Minibinder design against gas vesicle synthesis protein GvpO

A lone tryptophan marked the binding site on GvpO, a gas vesicle synthesis protein from Eubacteriales. The starting design, an 89-residue minibinder, laid its third helix against this tryptophan and a target helix, and paired its second strand with a target strand through backbone hydrogen bonds. All structures and effects described here were predicted, and none was measured.

Target sequence: MNIIEVVSTVEKFFSDVLKRPGVIVGILRDQDLWKVQIEVAEEVEYMRKRAQDDLLAMYEVTVNNDLEILAFERKYLRERDSTDIGKT

Starting binder sequence: SEFIRFDAEEFIRRVLPDDYRDLIKDFREFKRKSKSGKLTKEELLRFLDNIVDALLRHGIDRFSIIIEPERDEDGSFHIRLIVLIEPRQ

Each variant was made from the best design so far, called the parent, and compared with it. The first carried F63M in the binder's second strand, where Phe63 had paired backbones with target Arg29 and packed against it. Predicted binding after F63M was far worse than the parent's. No reliable pose emerged, suggesting that a flexible methionine could not stand in for the flat, rigid ring.

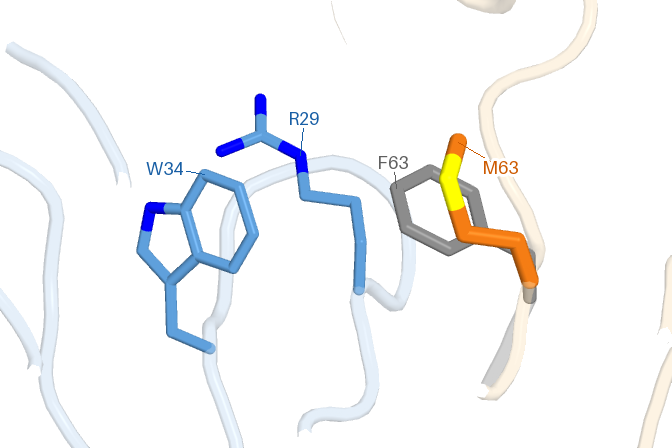
F63M beside target Arg29 and Trp34, with the old side chain gray, the new one orange and target residues blue. Dashes in these pictures mark polar contacts in a single prediction; a bond that most other predictions lack is treated as absent in the text.

S64I and I67F came together in the same strand. Ser64 had rested on target Leu28, while Ile67 lay against target Ile24 and Val25, pairing backbones with the latter. This variant was predicted to bind far less tightly than the parent. It could not be placed with confidence, and neither mutation could be singled out.

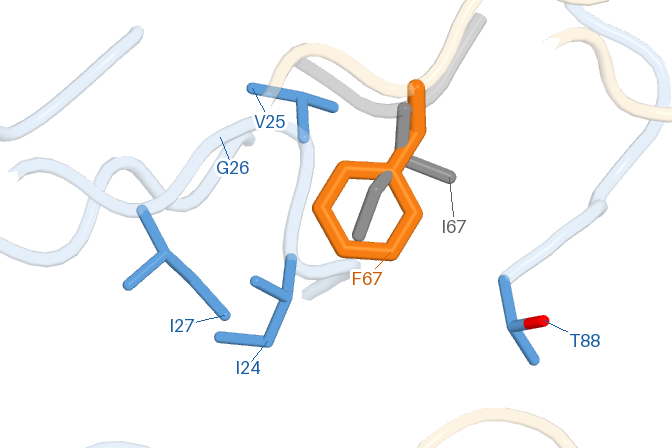
I67F with target Ile24, Val25, Gly26 and Ile27.

D61E and I65L changed a loop aspartate that had packed against target Gln31 and bonded to its backbone, and a strand isoleucine paired with target Ile27. Their computed effect was a reduction in binding. Leu65 kept its backbone bond, but Glu61 only grazed the target, so the longer acid may have fitted the loop poorly, although either mutation could have contributed.

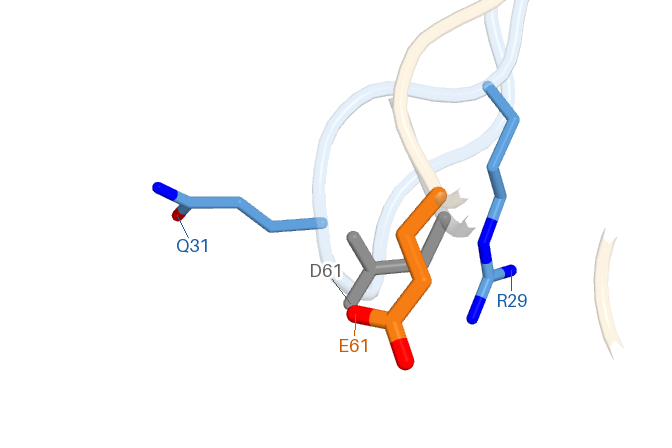
D61E near target Arg29 and Gln31.

The next variant combined L45Y and I66Y. Leu45, in the third helix, had packed against target Ile4 and Val7, while Ile66 only brushed the target's strands. With both mutations, the modelled complex was tighter, and this variant became the parent. Tyr45 lay against target Val7 and Glu11 and hydrogen bonded to the glutamate, whereas Tyr66 stayed peripheral. A ring tipped with a hydroxyl plausibly suited this boundary between nonpolar and charged surface.

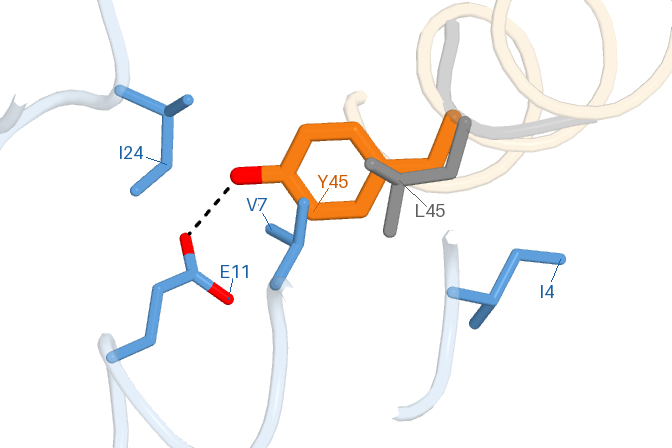
L45Y among target Ile4, Val7, Glu11 and Ile24.

K41G and F63L were then made together. Lys41, in the third helix, had formed a salt bridge with target Glu11, and Phe63 in this parent touched target Trp34 as well as Arg29. Following these mutations, the binder was expected to bind far less tightly. No dependable pose was found. The lost charge, a helix loosened by glycine or the missing ring could each have mattered.

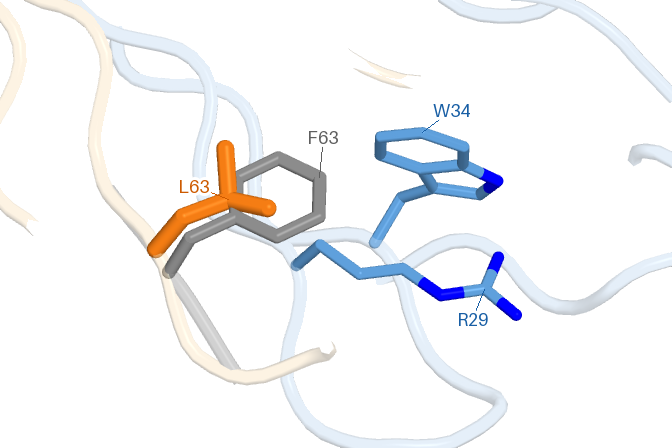
F63L beside target Arg29 and Trp34.

F63I alone replaced the ring lying against target Arg29 and Trp34. Modelled binding after this mutation was far worse than the parent's. Ile63 kept both the backbone bond and the packing with Arg29 but lost Trp34, and binder Tyr45 lost its hold on target Glu11. The smaller, branched side chain apparently could not span the same surface.

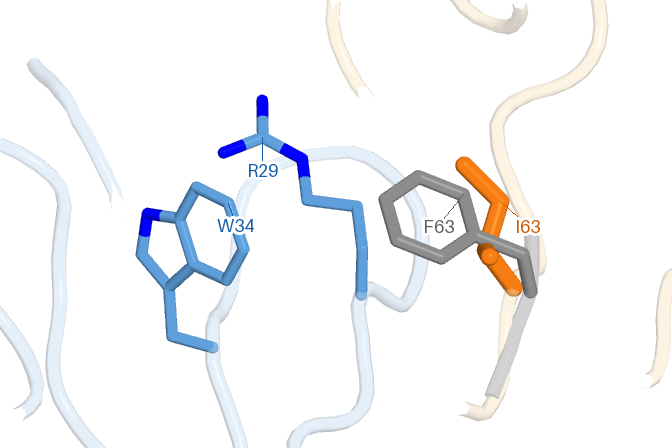
F63I with target Arg29 and Trp34.

F63K put a lysine at that same contact with target Arg29 and Trp34. The complex was predicted to hold together far less tightly than the parent's. There was no trustworthy pose to inspect, but a positive charge beside an arginine would probably have compounded the loss of the ring.

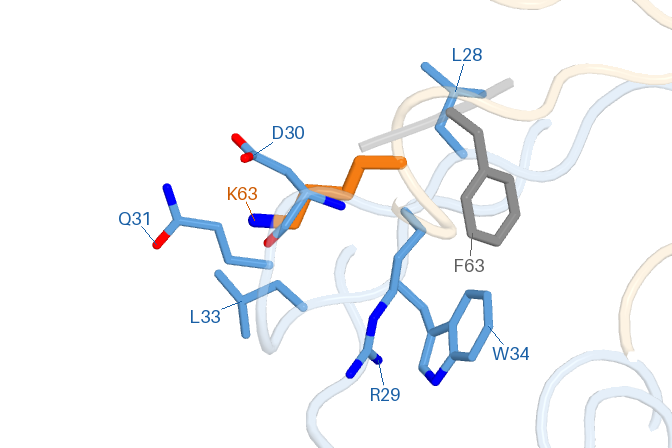
F63K laid onto the parent's pose, near target Leu28, Arg29, Asp30 and Trp34.

F63G removed the side chain facing target Arg29 and Trp34, and F77K simultaneously replaced a third-strand phenylalanine that had skimmed target Ile85. The predicted effect was a large reduction in binding. The binder's placement was uncertain. Losing Phe63 could have sufficed, given the earlier variants, but the part played by Lys77 was not isolated.

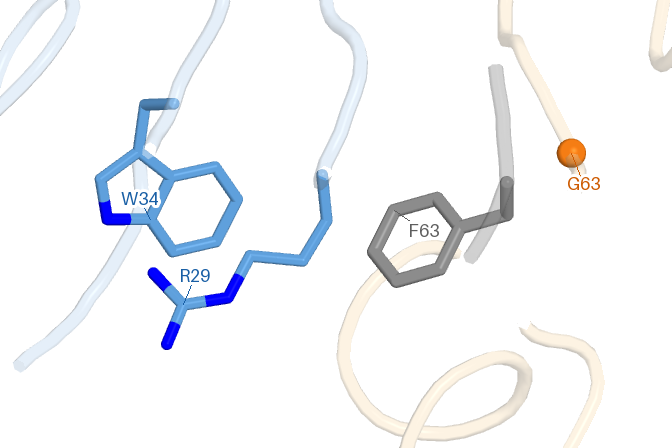
F63G next to target Arg29 and Trp34.

I65T altered the strand residue whose backbone paired with target Ile27. When it was introduced, the computed complex was weaker. Thr65 kept that pairing and added a hydrogen bond to the Ile27 backbone, while binder Phe63 lost its packing against target Trp34. The extra bond seemingly did not make up for the isoleucine's nonpolar bulk and shape.

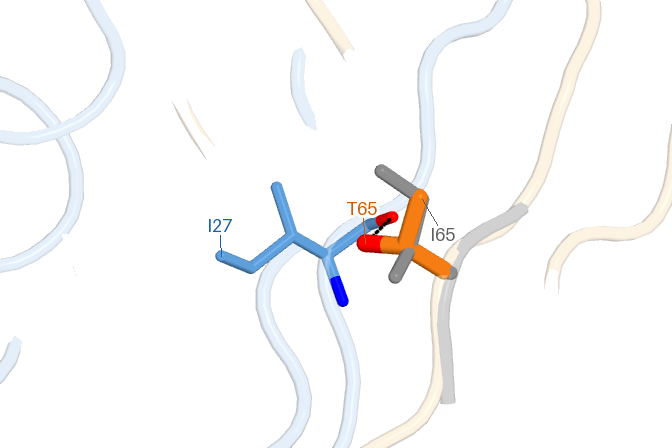
I65T opposite target Ile27.

F63L was next made by itself, again replacing the ring against target Arg29 and Trp34. Following it, the binder was predicted to hold the target far less tightly. Leu63 retained the Arg29 contacts, but neither it nor binder Leu56 now packed against Trp34. Hydrophobic character alone thus appeared insufficient at this position.

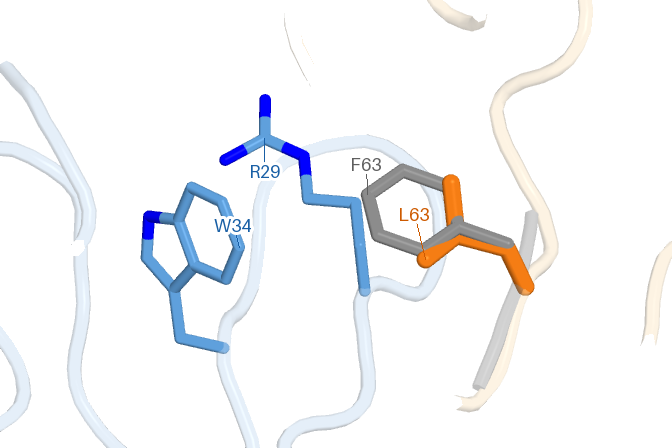
F63L alongside target Arg29 and Trp34.

R71K exchanged a second-strand arginine that had hydrogen bonded to the backbone of target Ser82. Predicted binding afterwards was on par with that of the parent, which was retained. Lys71 made only glancing contact with Ser82, implying that this hydrogen bond to a target loop contributed little.

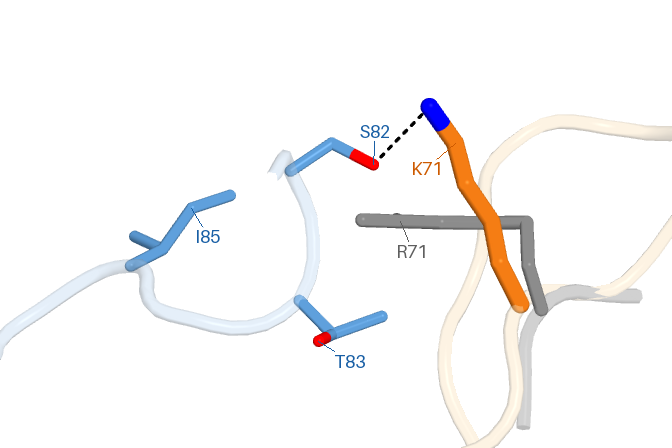
R71K near target Ser82, Thr83 and Ile85.

R46T shortened a third-helix residue that had scarcely reached target Ile4. The variant was computed to bind about as tightly as the parent and was not carried forward. Thr46 touched Ile4 just as lightly, consistent with a position at the margin of the interface.

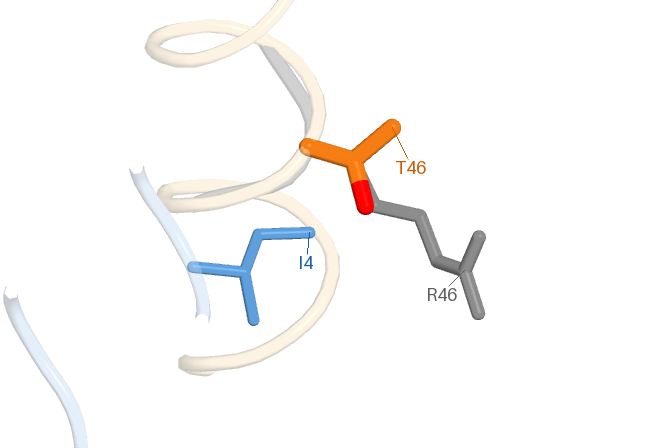
R46T beside target Ile4.

K41Y replaced the lysine that had formed the salt bridge to target Glu11. Its modelled effect was a reduction in binding. Tyr41 merely brushed target Val23, and the likely cost was the charge pairing, which a neutral ring could not supply.

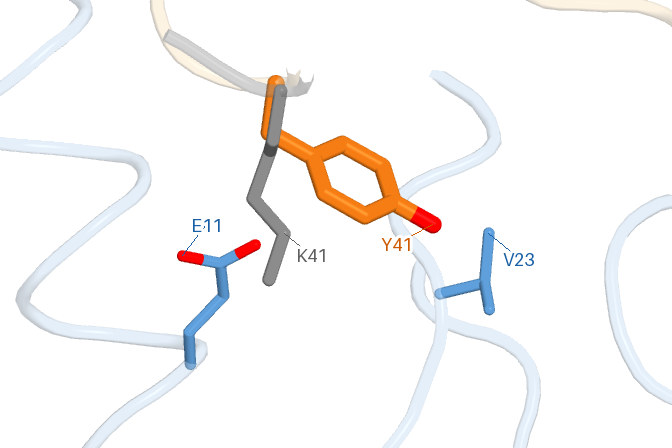
K41Y with target Glu11 and Val23.

K41L and D61E changed the binder's partners for target Glu11 and Gln31, respectively. When both were introduced, the predicted complex was far weaker. Leu41 hardly met Glu11, and Glu61 lost the backbone bond and packing with Gln31. Giving up two separate anchors may explain the size of the drop, though their shares were unresolved.

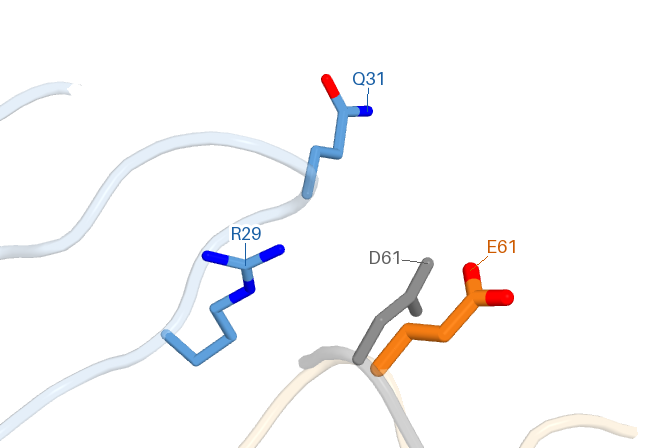
D61E beside target Arg29 and Gln31.

F63V placed valine where the ring had met target Arg29 and Trp34. Following this mutation, the binder was expected to bind far less tightly than the parent. No convincing pose resulted. Valine generally favors strands, so the problem probably lay in lost side-chain packing rather than backbone preference.

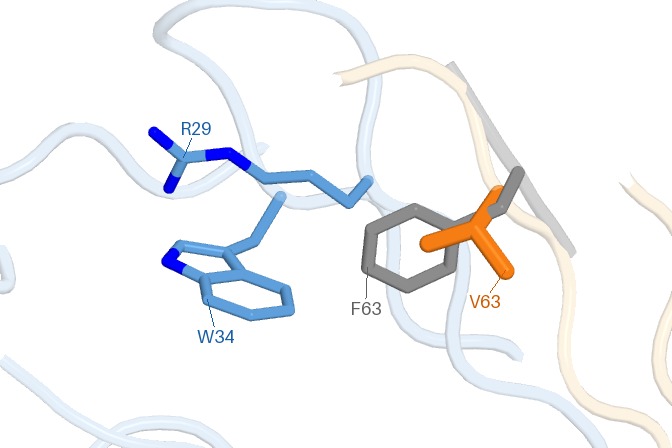
F63V near target Arg29 and Trp34.

Y45L restored the original leucine in place of the tyrosine that touched target Val7 and bonded to target Glu11. Computed binding after this reversal was worse than the parent's. Leu45 kept the Val7 contact but no longer engaged Glu11. Because binder Tyr66 remained, the comparison showed that Tyr45 itself contributed, perhaps through its greater reach and its hydroxyl.

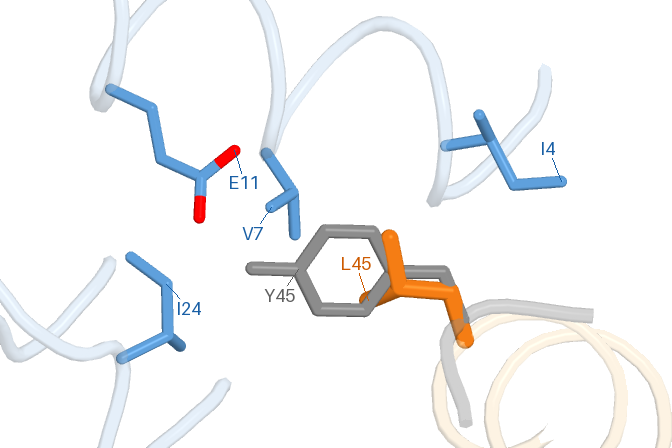
Y45L among target Ile4, Val7, Glu11 and Ile24.

K41V and R62Q neutralized two binder residues that had formed salt bridges, Lys41 with target Glu11 and Arg62, in the second strand, with target Asp30. The variant was predicted to bind less tightly than the parent. Val41 made no lasting contact, while Gln62 hydrogen bonded to Asp30 and preserved the arginine's packing against target Gln31. Weaker charge attraction at either site was a plausible cause.

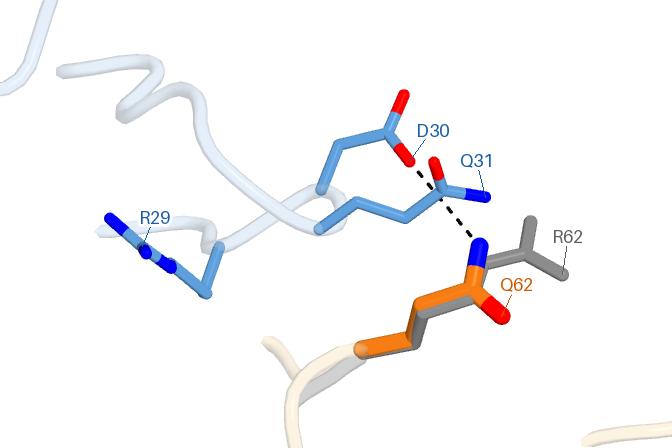
R62Q with target Arg29, Asp30 and Gln31.

L48I changed a third-helix leucine that had only lightly touched target Ile3 and Ile27. The predicted effect on binding was an improvement, and the mutation was kept. Ile48 packed against both isoleucines. Binder Tyr45 also gained contact with target Ile24, and binder Ser64 with target Leu28, though some packing elsewhere was lost. Moving the branch nearer the backbone probably gave a closer fit between the target's helix and strand.

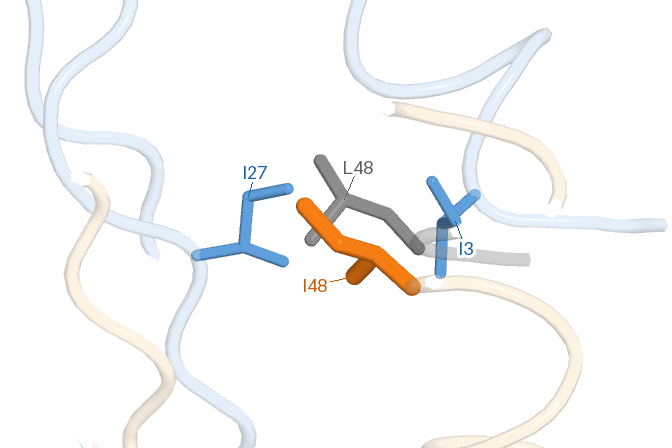
L48I with target Ile3 and Ile27.

That variant was the best overall, carrying L45Y, L48I and I66Y. Its interface was modelled with confidence, and its predicted binding was far better than that of the starting design.

Final binder sequence: SEFIRFDAEEFIRRVLPDDYRDLIKDFREFKRKSKSGKLTKEELYRFIDNIVDALLRHGIDRFSIYIEPERDEDGSFHIRLIVLIEPRQ

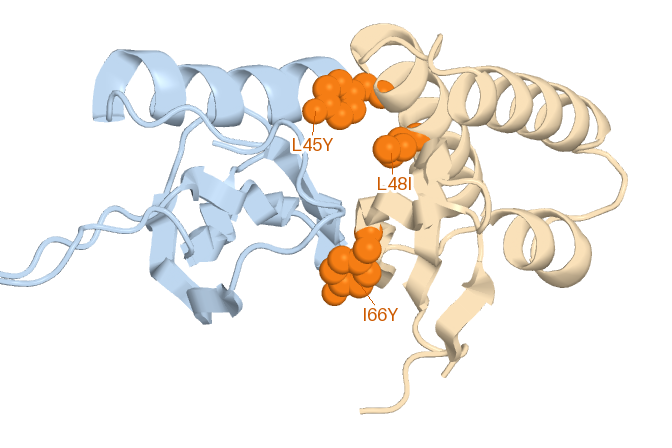
The final complex, with the target pale blue, the binder pale orange and side chains that differ from the start as orange spheres.

Overall, the predictions favored a binder whose backbone paired with target Val25, Ile27, Arg29 and Gln31, here through Ile67, Ile65, Phe63 and Asp61. The clearest side-chain preference was for phenylalanine at binder position 63, against target Arg29 and Trp34. Every variant with an aliphatic residue, methionine, lysine or glycine there fared far worse, although no other aromatic was tried. Isoleucine was preferred to threonine at 65, and both variants with glutamate at 61 lost ground, each alongside another mutation.

On the binder's helix, the predictions favored a positive lysine at 41 opposite target Glu11, a tyrosine at 45 reaching both nonpolar surface and that glutamate, and an isoleucine at 48 against target Ile3 and Ile27. Binder positions 46 and 71 tolerated the mutations tried, and the separate value of Tyr66 remained unknown. The changes to avoid were removing the ring at 63, neutralizing the charge at 41 and giving up nonpolar bulk at 65 for an extra hydrogen bond.